# Mutations at the interface between a nanobody and a cyclophilin-like domain

The target is the cyclophilin-like domain-containing protein of Ructibacterium gallinarum.

Target sequence: MKETNDSDNIVKITVNGHTFTAVLYDNDTAKAFKAMLPMTITMNELNRNEKYYYFDSSFPTDSTRPGTMKEGDLMLYGSSCLVLFYETFQSSYNYTKIGYIDDTAGLKNALGSGNVTVTYE

Starting nanobody, numbered sequentially along the chain: QVQLQESGGGLVQPGGSLRLSCAASGSISSIEEMGWYRQAPGKQREQVATINRAGSTAYADSVKGRFTISRDNAKNTVYLQMNSLKPEDTAVYYCNAISARGDYAFEESWGQGTQVTVSS

Here is the predicted structure of the unmutated complex.
Amino acid sequence: MKETNDSDNIVKITVNGHTFTAVLYDNDTAKAFKAMLPMTITMNELNRNEKYYYFDSSFPTDSTRPGTMKEGDLMLYGSSCLVLFYETFQSSYNYTKIGYIDDTAGLKNALGSGNVTVTYE
Amino acid sequence: QVQLQESGGGLVQPGGSLRLSCAASGSISSIEEMGWYRQAPGKQREQVATINRAGSTAYADSVKGRFTISRDNAKNTVYLQMNSLKPEDTAVYYCNAISARGDYAFEESWGQGTQVTVSS
């Protein structure tokens, strides 16, 4: 067991009274995202597999094509679109990695269908 | 659908300048972001510059301070002003548009590309 956890790479995600922990990657995009926290935003539903939110500001990017998107992935699409995935599926799109939720139990149910208010802190 | 047409590429000496244009047509009201990407032979396509609906911009580190993206909303056109060009800027430059369409997946549109060659 590590003695302490460095919270610089941890983000708490709260939605509909449920709390999830995301681990951030060590990259410029994740650092820029962390610097905007805490924030509470209403995320839009897309294709019954992801929630998204367009920032007014743009982030550094390093887009790659993962091929398989996984439940709990937290990504940047383009330069300004935060995406939280709640299904595992194949995608041909490019994303910049931000982080991922390690334990996704209950995530889909907490996010629900439609638009949803999510707190990142 | 969004259609994109690039222009303005060509041959230029190191230290020179070019201005690329990308005219958008079709379902342009759905565009959330436009940008320029480039691909040199044997390399992966990389982002160069983007501009979103709110007017915020992002640049690759390799072009910061030399390239400027801008938009003319009346003409539905984005521009890439490229100054202080270097041989490593040689690539095919592609215009890109990203649209969100209701409850569908994101839609990406790409131009056919325009060659920029920086050579003495």
């Amino acid at each position: 067991m590590k003695e302490t956890n460095d919270s610089d790479n941890i983000v708490k995600i709260t939605v509909n009274g449920h709390t999830f922990t995301a681990v951030l990657y060590d990259n410029d995009t994740a650092k820029a995202f962390k610097a905007m926290l805490p924030m509470t935003i209403t995320m839009n539903e897309l294709n019954r597999n992801e929630k998204y939110y367009y920032f007014d500001s743009s982030f550094p990017t390093d887009s790659t094509r993962p091929g398989t998107m996984k439940e709990g992935d937290l990504m940047l699409y383009g330069s300004s679109c935060l995406v939280l995935f709640y299904e595992t599926f194949q995608s041909s799109y490019n994303y910049t990695k931000i982080g991922y939720i390690d334990d996704t139990a209950g995530l889909k149910n907490a996010l629900g269908s439609g638009n949803v208010t999510v707190t990142y802190e | 659908q969004v259609q994109l047409q690039e222009s303005g590429g060509g041959l230029v000496q190191p230290g020179g300048s070019l201005r690329l244009s990308c005219a958008a047509s079709g379902s342009i009201s759905s565009i959330e972001e436009m940008g320029w990407y480039r691909q040199a032979p044997g390399k992966q396509r990389e982002q160069v510059a983007t501009i979103n609906r709110a007017g915020s911009t992002a640049y690759a580190d390799s072009v910061k301070g030399r390239f400027t993206i801008s938009r003319d909303n009346a003409k539905n056109t984005v521009y890439l002003q490229m100054n202080s060009l270097k041989p490593e800027d040689t690539a095919v430059y592609y215009c890109n548009a990203i649209s969100a369409r209701g409850d569908y997946a994101f839609e990406e549109s790409w131009g056919q590309g325009t060659q920029v060659t920086v050579s003495s």

All structures here are models, and every effect on binding is predicted from them rather than measured.

## CDR3, CDR1 and the target's tyrosines

Round 1 tests E108R, and owing to this mutation the complex is predicted to weaken greatly. In the starting design, Glu108 of the binder's CDR3 hydrogen-bonds to target Tyr77 and rests against target Tyr77 and Tyr93. With arginine, the nanobody cannot be placed reliably on the target. A carboxylate is a good acceptor for a tyrosine hydroxyl, and the longer, positively charged arginine probably cannot fill that role. The starting design remains the baseline.

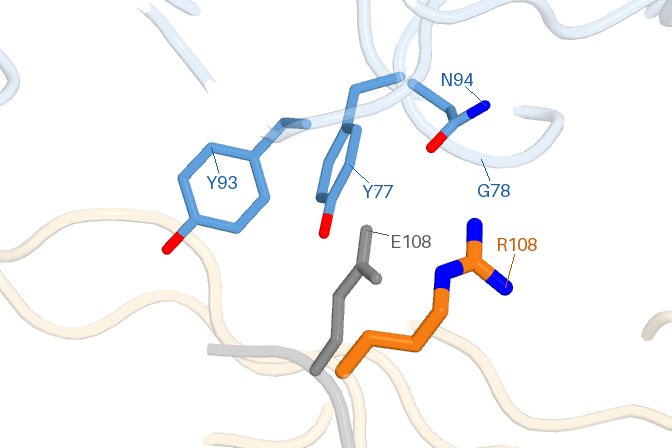
E108R is shown with the old side chain in gray, the new one in orange, and target Tyr77, Gly78, Tyr93 and Asn94 in blue. In every panel, a dashed line is a polar contact in that particular model; the text follows the consensus of the predictions, so the two can differ.

In round 2, the E32F variant is assessed, and it is predicted to bind about as strongly as the baseline. Glu32 in the binder's CDR1 lies against target Tyr54, and phenylalanine does the same. Elsewhere, binder Glu33 gains a hydrogen bond to target Ser79, while the losses include the contact between binder Phe106 and target Tyr54. An aromatic ring seems to offer no net advantage here, and the mutation is not kept.

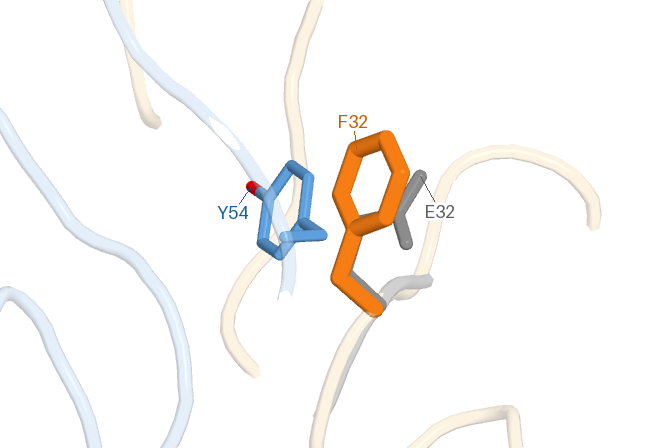
E32F is shown beside target Tyr54.

Carrying A100I in round 3, the binder improves on the baseline in predicted binding. Its CDR3 residue Ala100 touches only target Tyr54, whereas isoleucine also reaches target Tyr52. The larger hydrophobic side chain probably covers more of this aromatic surface, enough to outweigh the lost contact between binder Phe106 and target Tyr54. A100I enters the baseline.

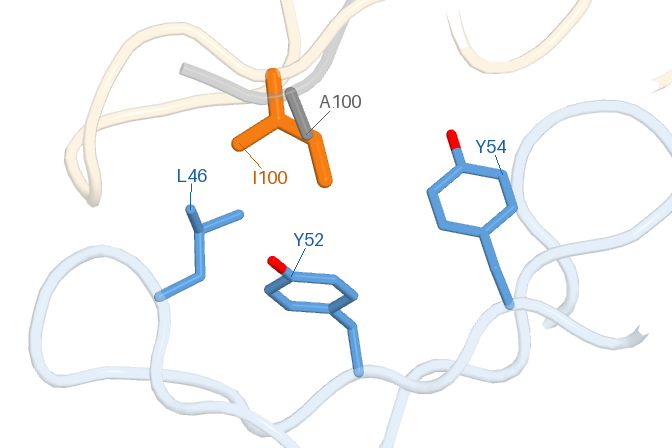
A100I is shown with target Leu46, Tyr52 and Tyr54.

## The hydrophobic patch and the loops around it

Round 4 combines A54Q and F106I, and predicted binding goes down sharply. In the baseline, binder Ala54 in CDR2 sits against target Asp56. Binder Phe106 in CDR3 nestles among target Leu46, Tyr52, Tyr77, Cys81 and Val83, and its backbone hydrogen-bonds to target Tyr93. The double mutant has no dependable bound model. Isoleucine may be too short to fill the patch as a phenyl ring does, but the glutamine could also be responsible. Neither mutation is retained.

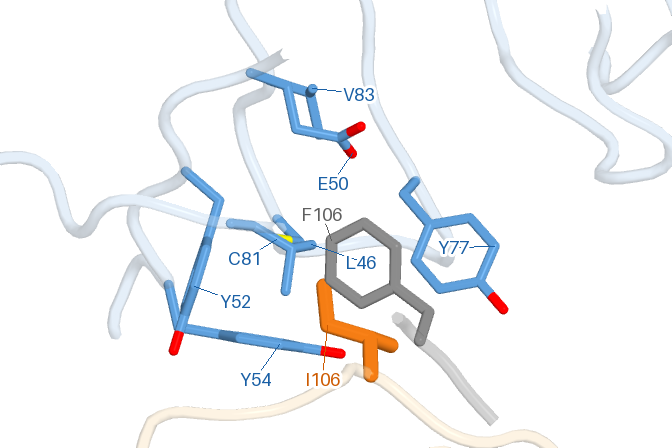
F106I is shown among target Leu46, Glu50, Tyr52, Tyr54, Tyr77, Cys81 and Val83.

Engineered into the baseline in round 5, F106Y loosens modelled binding by a wide margin. The tyrosine hydrogen-bonds to target Glu50, lies against target Leu46, Tyr77 and Tyr93, and keeps the backbone bond. However, it gives up the phenylalanine's contacts with target Tyr52, Cys81 and Val83. Accommodating the hydroxyl appears to draw the ring away from its nonpolar partners, at a cost the new hydrogen bond does not repay. The binder keeps Phe106.

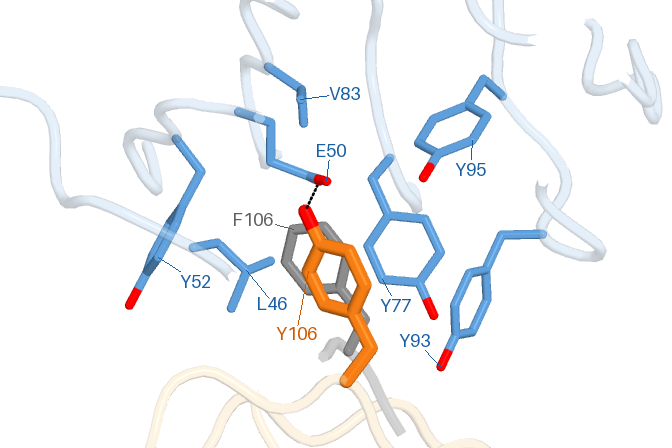
F106Y is shown with target Leu46, Glu50, Tyr52, Tyr77, Val83 and Tyr93.

Round 6 pairs N52G with G102R, and as a result the complex is expected to be much weaker. Asn52 in the binder's CDR2 hydrogen-bonds to the backbone of target Asp56, and both bonds to and touches target Ser80. Binder Gly102 in CDR3 has no consistent target contact. No trustworthy complex emerges for the variant. Loss of the asparagine's amide is a plausible cause, although replacing a glycine could also distort CDR3, and the two effects are not separated. Both mutations are dropped.

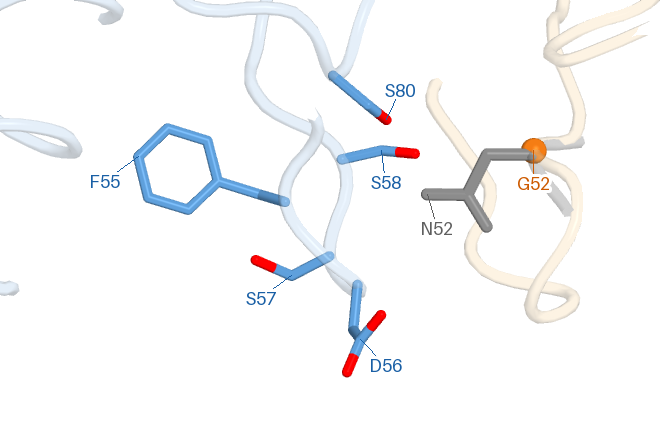
N52G is shown with target Phe55, Asp56, Ser57, Ser58 and Ser80.

Round 7 assesses F106K, and this variant is computed to bind less strongly than the baseline. Lysine forms a salt bridge with target Glu50 and a hydrogen bond to target Tyr95, while its chain runs along target Leu46, Tyr77 and Tyr93. Like tyrosine, it loses target Tyr52, Cys81 and Val83. The charge pair may explain why the penalty is smaller than for tyrosine, but polar contacts again seem a poor exchange for hydrophobic ones. The baseline stands.

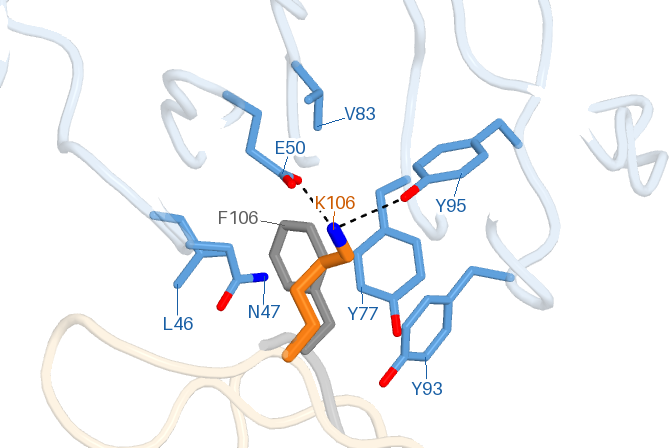
F106K is shown with target Leu46, Glu50, Tyr77, Val83, Tyr93 and Tyr95.

With Y104F in round 8, the binder is essentially unchanged from the baseline in predicted binding. Its CDR3 residue 104 only grazes target Leu46 and Asn47, whether it is tyrosine or phenylalanine. The hydroxyl therefore appears to contribute little, and the mutation is not carried forward.

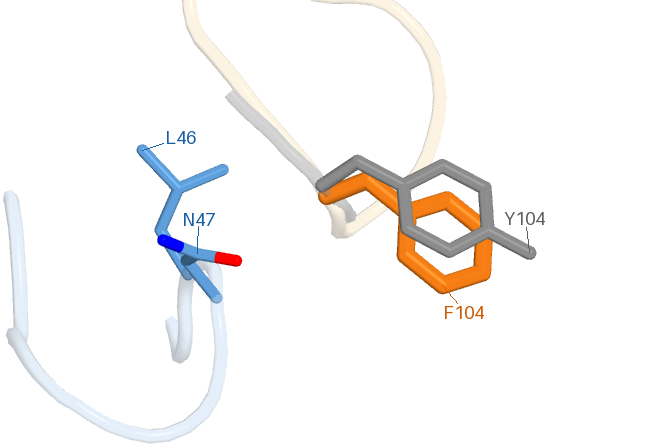
Y104F is shown near target Leu46 and Asn47.

## The target's serine-bearing loops

Round 9 introduces E33N, and computed binding falls steeply. Glu33 in the binder's CDR1 lies across target Gly78 and Ser79 and hydrogen-bonds to the backbone of that serine. The variant's position on the target is too uncertain for contacts to be assigned. Asparagine is polar but shorter and uncharged, so it may fail to reach or hold the same backbone group. The binder retains Glu33.

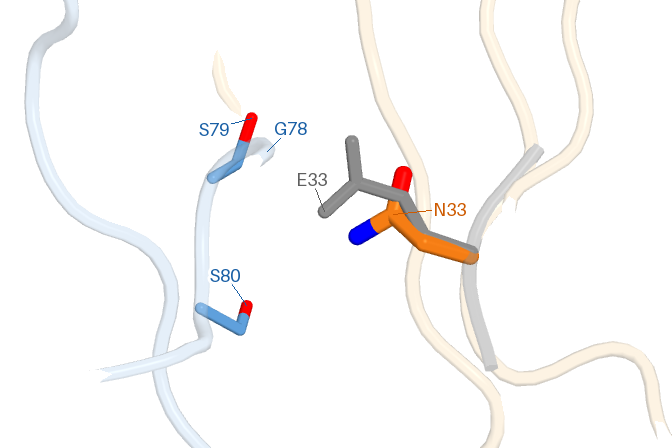
E33N is laid onto the earlier design's pose beside target Gly78, Ser79 and Ser80.

Placed in the baseline in round 10, E33L greatly loosens predicted binding. Again there is no reliable bound arrangement. Leucine offers bulk, but its side chain cannot hydrogen-bond to the backbone of target Ser79. Together with the asparagine result, this suggests that the site needs both the reach and the carboxylate of glutamate, which stays in place.

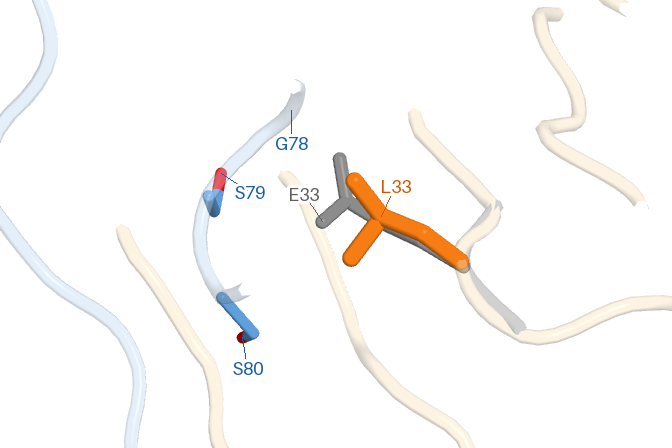
E33L is superimposed on the earlier design's pose with target Gly78, Ser79 and Ser80.

Owing to S56R in round 11, the modelled complex weakens severely. Ser56 in the binder's CDR2 touches target Ser57 and hydrogen-bonds to target Ser58 through both backbone and side chain. The arginine variant does not settle into a credible complex. The two loops approach closely here, and a long, charged side chain may not fit between them. The mutation is discarded.

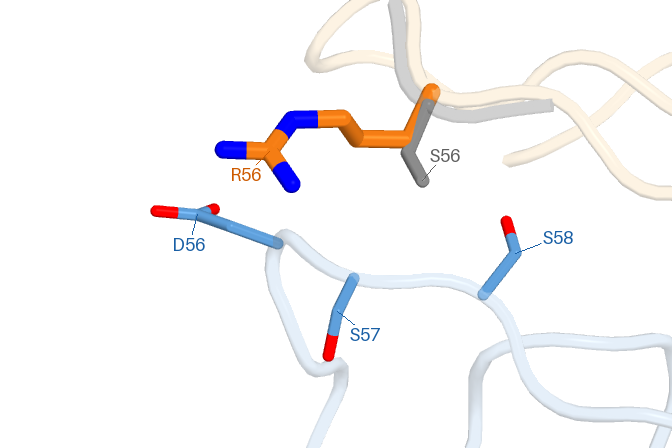
S56R is shown with target Asp56, Ser57 and Ser58.

The variant assessed in round 12 is S56G, and it is predicted to bind more strongly than the baseline. Glycine keeps only the backbone hydrogen bond to target Ser58, and binder Ile100 also loses its contact with target Tyr54. The contacts alone therefore do not explain the gain. One possibility, consistent with the arginine result, is that a small, flexible residue lets the binder's backbone sit more comfortably against this loop. S56G joins A100I in the baseline.

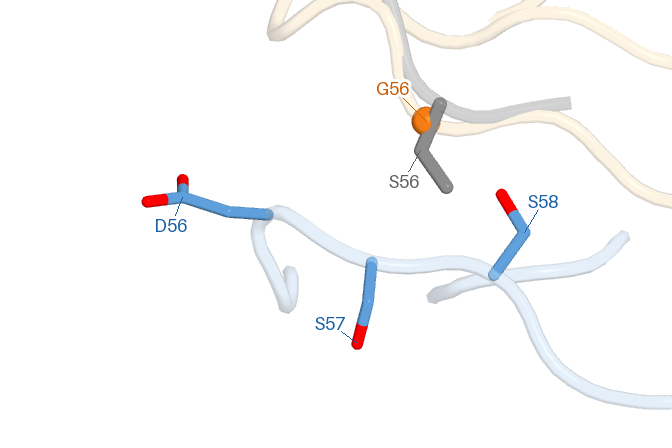
S56G is shown with target Asp56, Ser57 and Ser58.

## Side-chain packing in CDR2 and CDR3

Carrying F106Y in round 13, the binder is strongly impaired in predicted binding relative to the updated baseline. Tyrosine again bonds to target Glu50, and this time it loses target Tyr52, Tyr54, Cys81 and Val83. Binder Glu33 and Asn52 gain contacts with the target's serines, while binder framework residue Gln47 loses its hydrogen bond to target Ser79. The change in CDR2 does not appear to make the patch more tolerant of a hydroxyl, and F106Y is set aside.

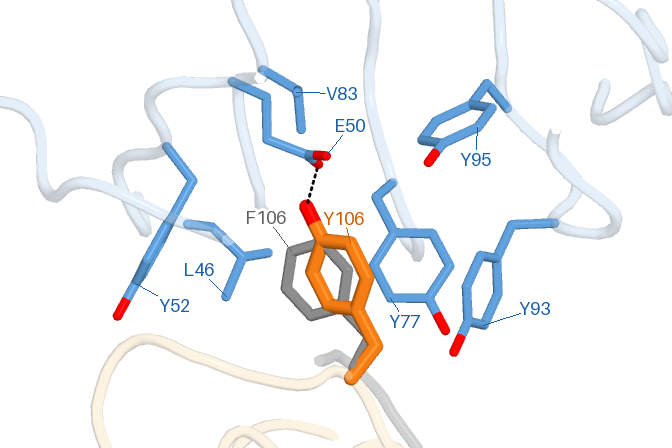
F106Y is shown among target Leu46, Glu50, Tyr52, Tyr77, Val83 and Tyr93.

With A54V in round 14, expected binding drops a long way. Valine in the binder's CDR2 touches target Asp56 just as alanine does. Target Ser79 gains a hydrogen bond from binder Glu33 and loses its bond with binder Gln47. These modest changes do not account for so large an effect, although a branched, hydrophobic side chain may sit poorly against the charged aspartate. The binder keeps Ala54.

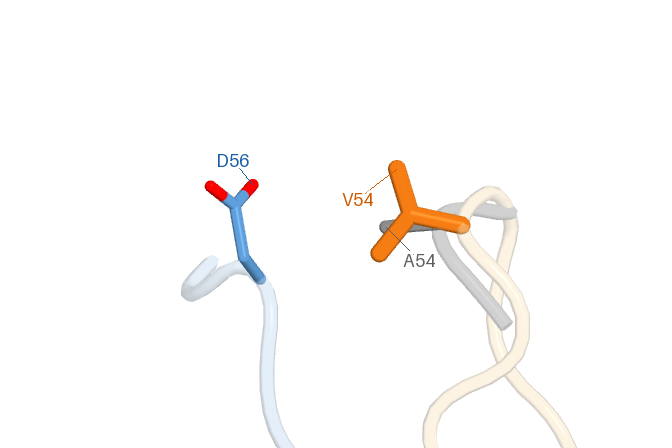
A54V is shown beside target Asp56.

Engineered together in round 15, I98Y and I100W loosen predicted binding drastically. In the baseline's CDR3, Ile98 leans on target Tyr77, and Ile100 on target Leu46 and Tyr52. With both replaced by aromatic residues, the nanobody has no well-defined placement. Since the step from alanine to isoleucine is favorable at binder position 100, these much larger rings may exceed the available space, though neither can be blamed individually. Both isoleucines stay.

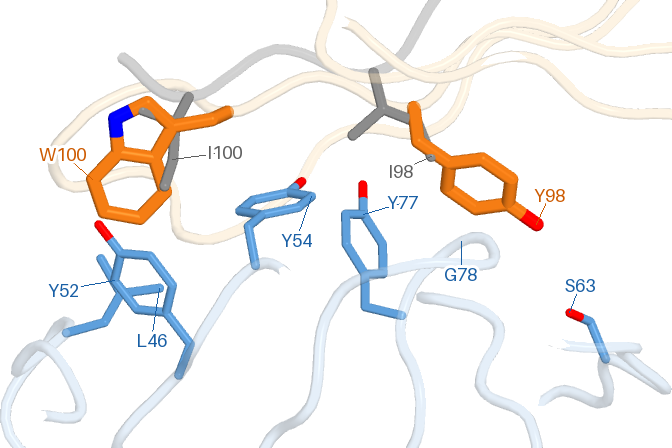
I98Y and I100W are shown with target Leu46, Tyr52, Tyr54, Ser63, Tyr77 and Gly78.

Round 16 combines Y104I and E107V in CDR3, and owing to the pair the complex is predicted to strengthen. Binder Ile104 merely brushes target Leu46 and Asn47, as the tyrosine does, and binder residue 107 makes no lasting target contact before or after. The visible change is that binder Ile100 regains target Tyr54. An indirect effect on the shape of CDR3 is plausible, as is a benefit from removing a negative charge from the partner of an acidic target. Neither mutation can be credited alone, and both enter the baseline.

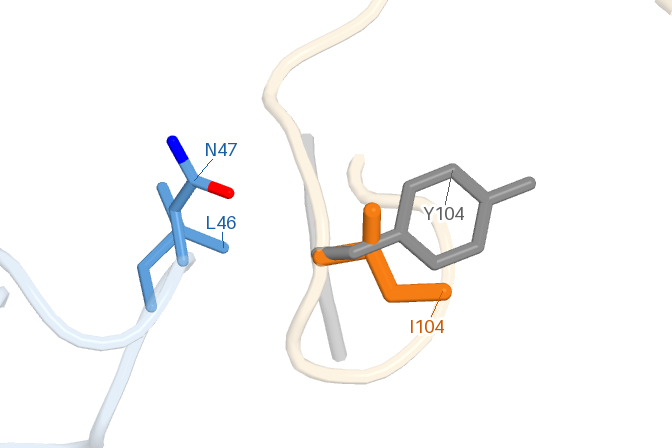
Y104I is shown near target Leu46 and Asn47.

In round 17, F106Y is assessed on this new background, and the variant is predicted to bind far less strongly than the baseline. Tyrosine bonds to target Glu50 and now retains target Cys81, but it still loses target Tyr52 and Val83. Target Ser79 again trades its bond with binder Gln47 for one with binder Glu33, and binder Asp61 comes close to the like-charged target Asp28. The loss of target Tyr52 and Val83 recurs in every tyrosine and lysine variant, which makes it a likely common cause. The mutation is not adopted.

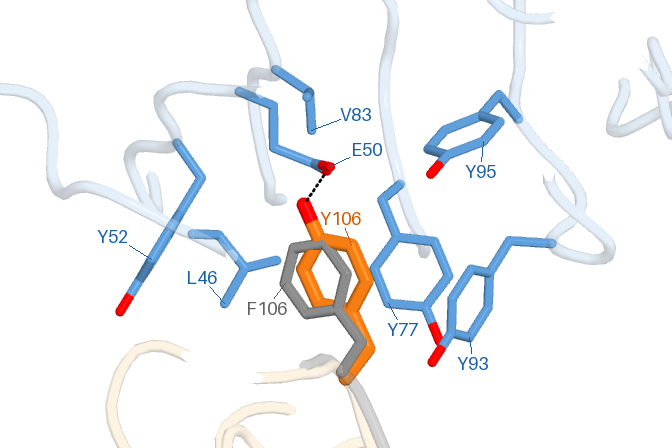
F106Y is shown alongside target Leu46, Glu50, Tyr52, Tyr77, Val83 and Tyr93.

## The interface as a whole

The best design carries S56G, A100I, Y104I and E107V. It is predicted to bind far better than the starting nanobody, and its interface is modelled with confidence.

Best design: QVQLQESGGGLVQPGGSLRLSCAASGSISSIEEMGWYRQAPGKQREQVATINRAGGTAYADSVKGRFTISRDNAKNTVYLQMNSLKPEDTAVYYCNAISIRGDIAFVESWGQGTQVTVSS

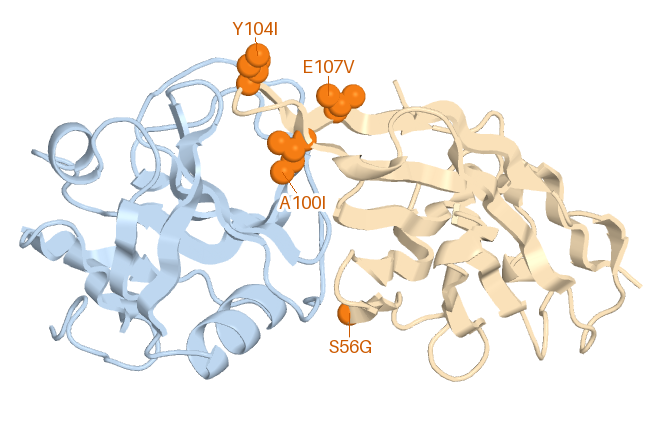
The whole complex is shown with the target in pale blue, the binder in pale orange and the side chains that differ from the start as orange spheres.

The predictions favor a binder whose CDR3 covers the target's tyrosine-rich patch with closely fitting hydrophobic side chains. Phenylalanine is preferred at binder position 106, where it reaches target Tyr52 and Val83. Isoleucines at binder positions 98 and 100 cover target Tyr77, Tyr52 and Tyr54, and binder Glu108 supplies a hydrogen bond to target Tyr77. At the margin, binder Ile104 and Val107 are favored as a pair, while binder position 32 accepts glutamate or phenylalanine.

Against the target's polar loops, the models favor hydrogen bonding and small residues. Binder Glu33, supported by framework Gln47 and Thr50, holds target Ser79. Binder Asn52 bonds to the backbone of target Phe55 and Asp56 and to target Ser58 and Ser80, and the nearby binder positions 54 and 56 fare best as alanine and glycine.

The predictions argue against added bulk at those two CDR2 positions, against large aromatics at binder positions 98 and 100 together, and against removing the carboxylate of binder Glu33 or Glu108. Most consistently, they disfavor trading the hydrophobic fit of binder Phe106 for a polar contact with target Glu50.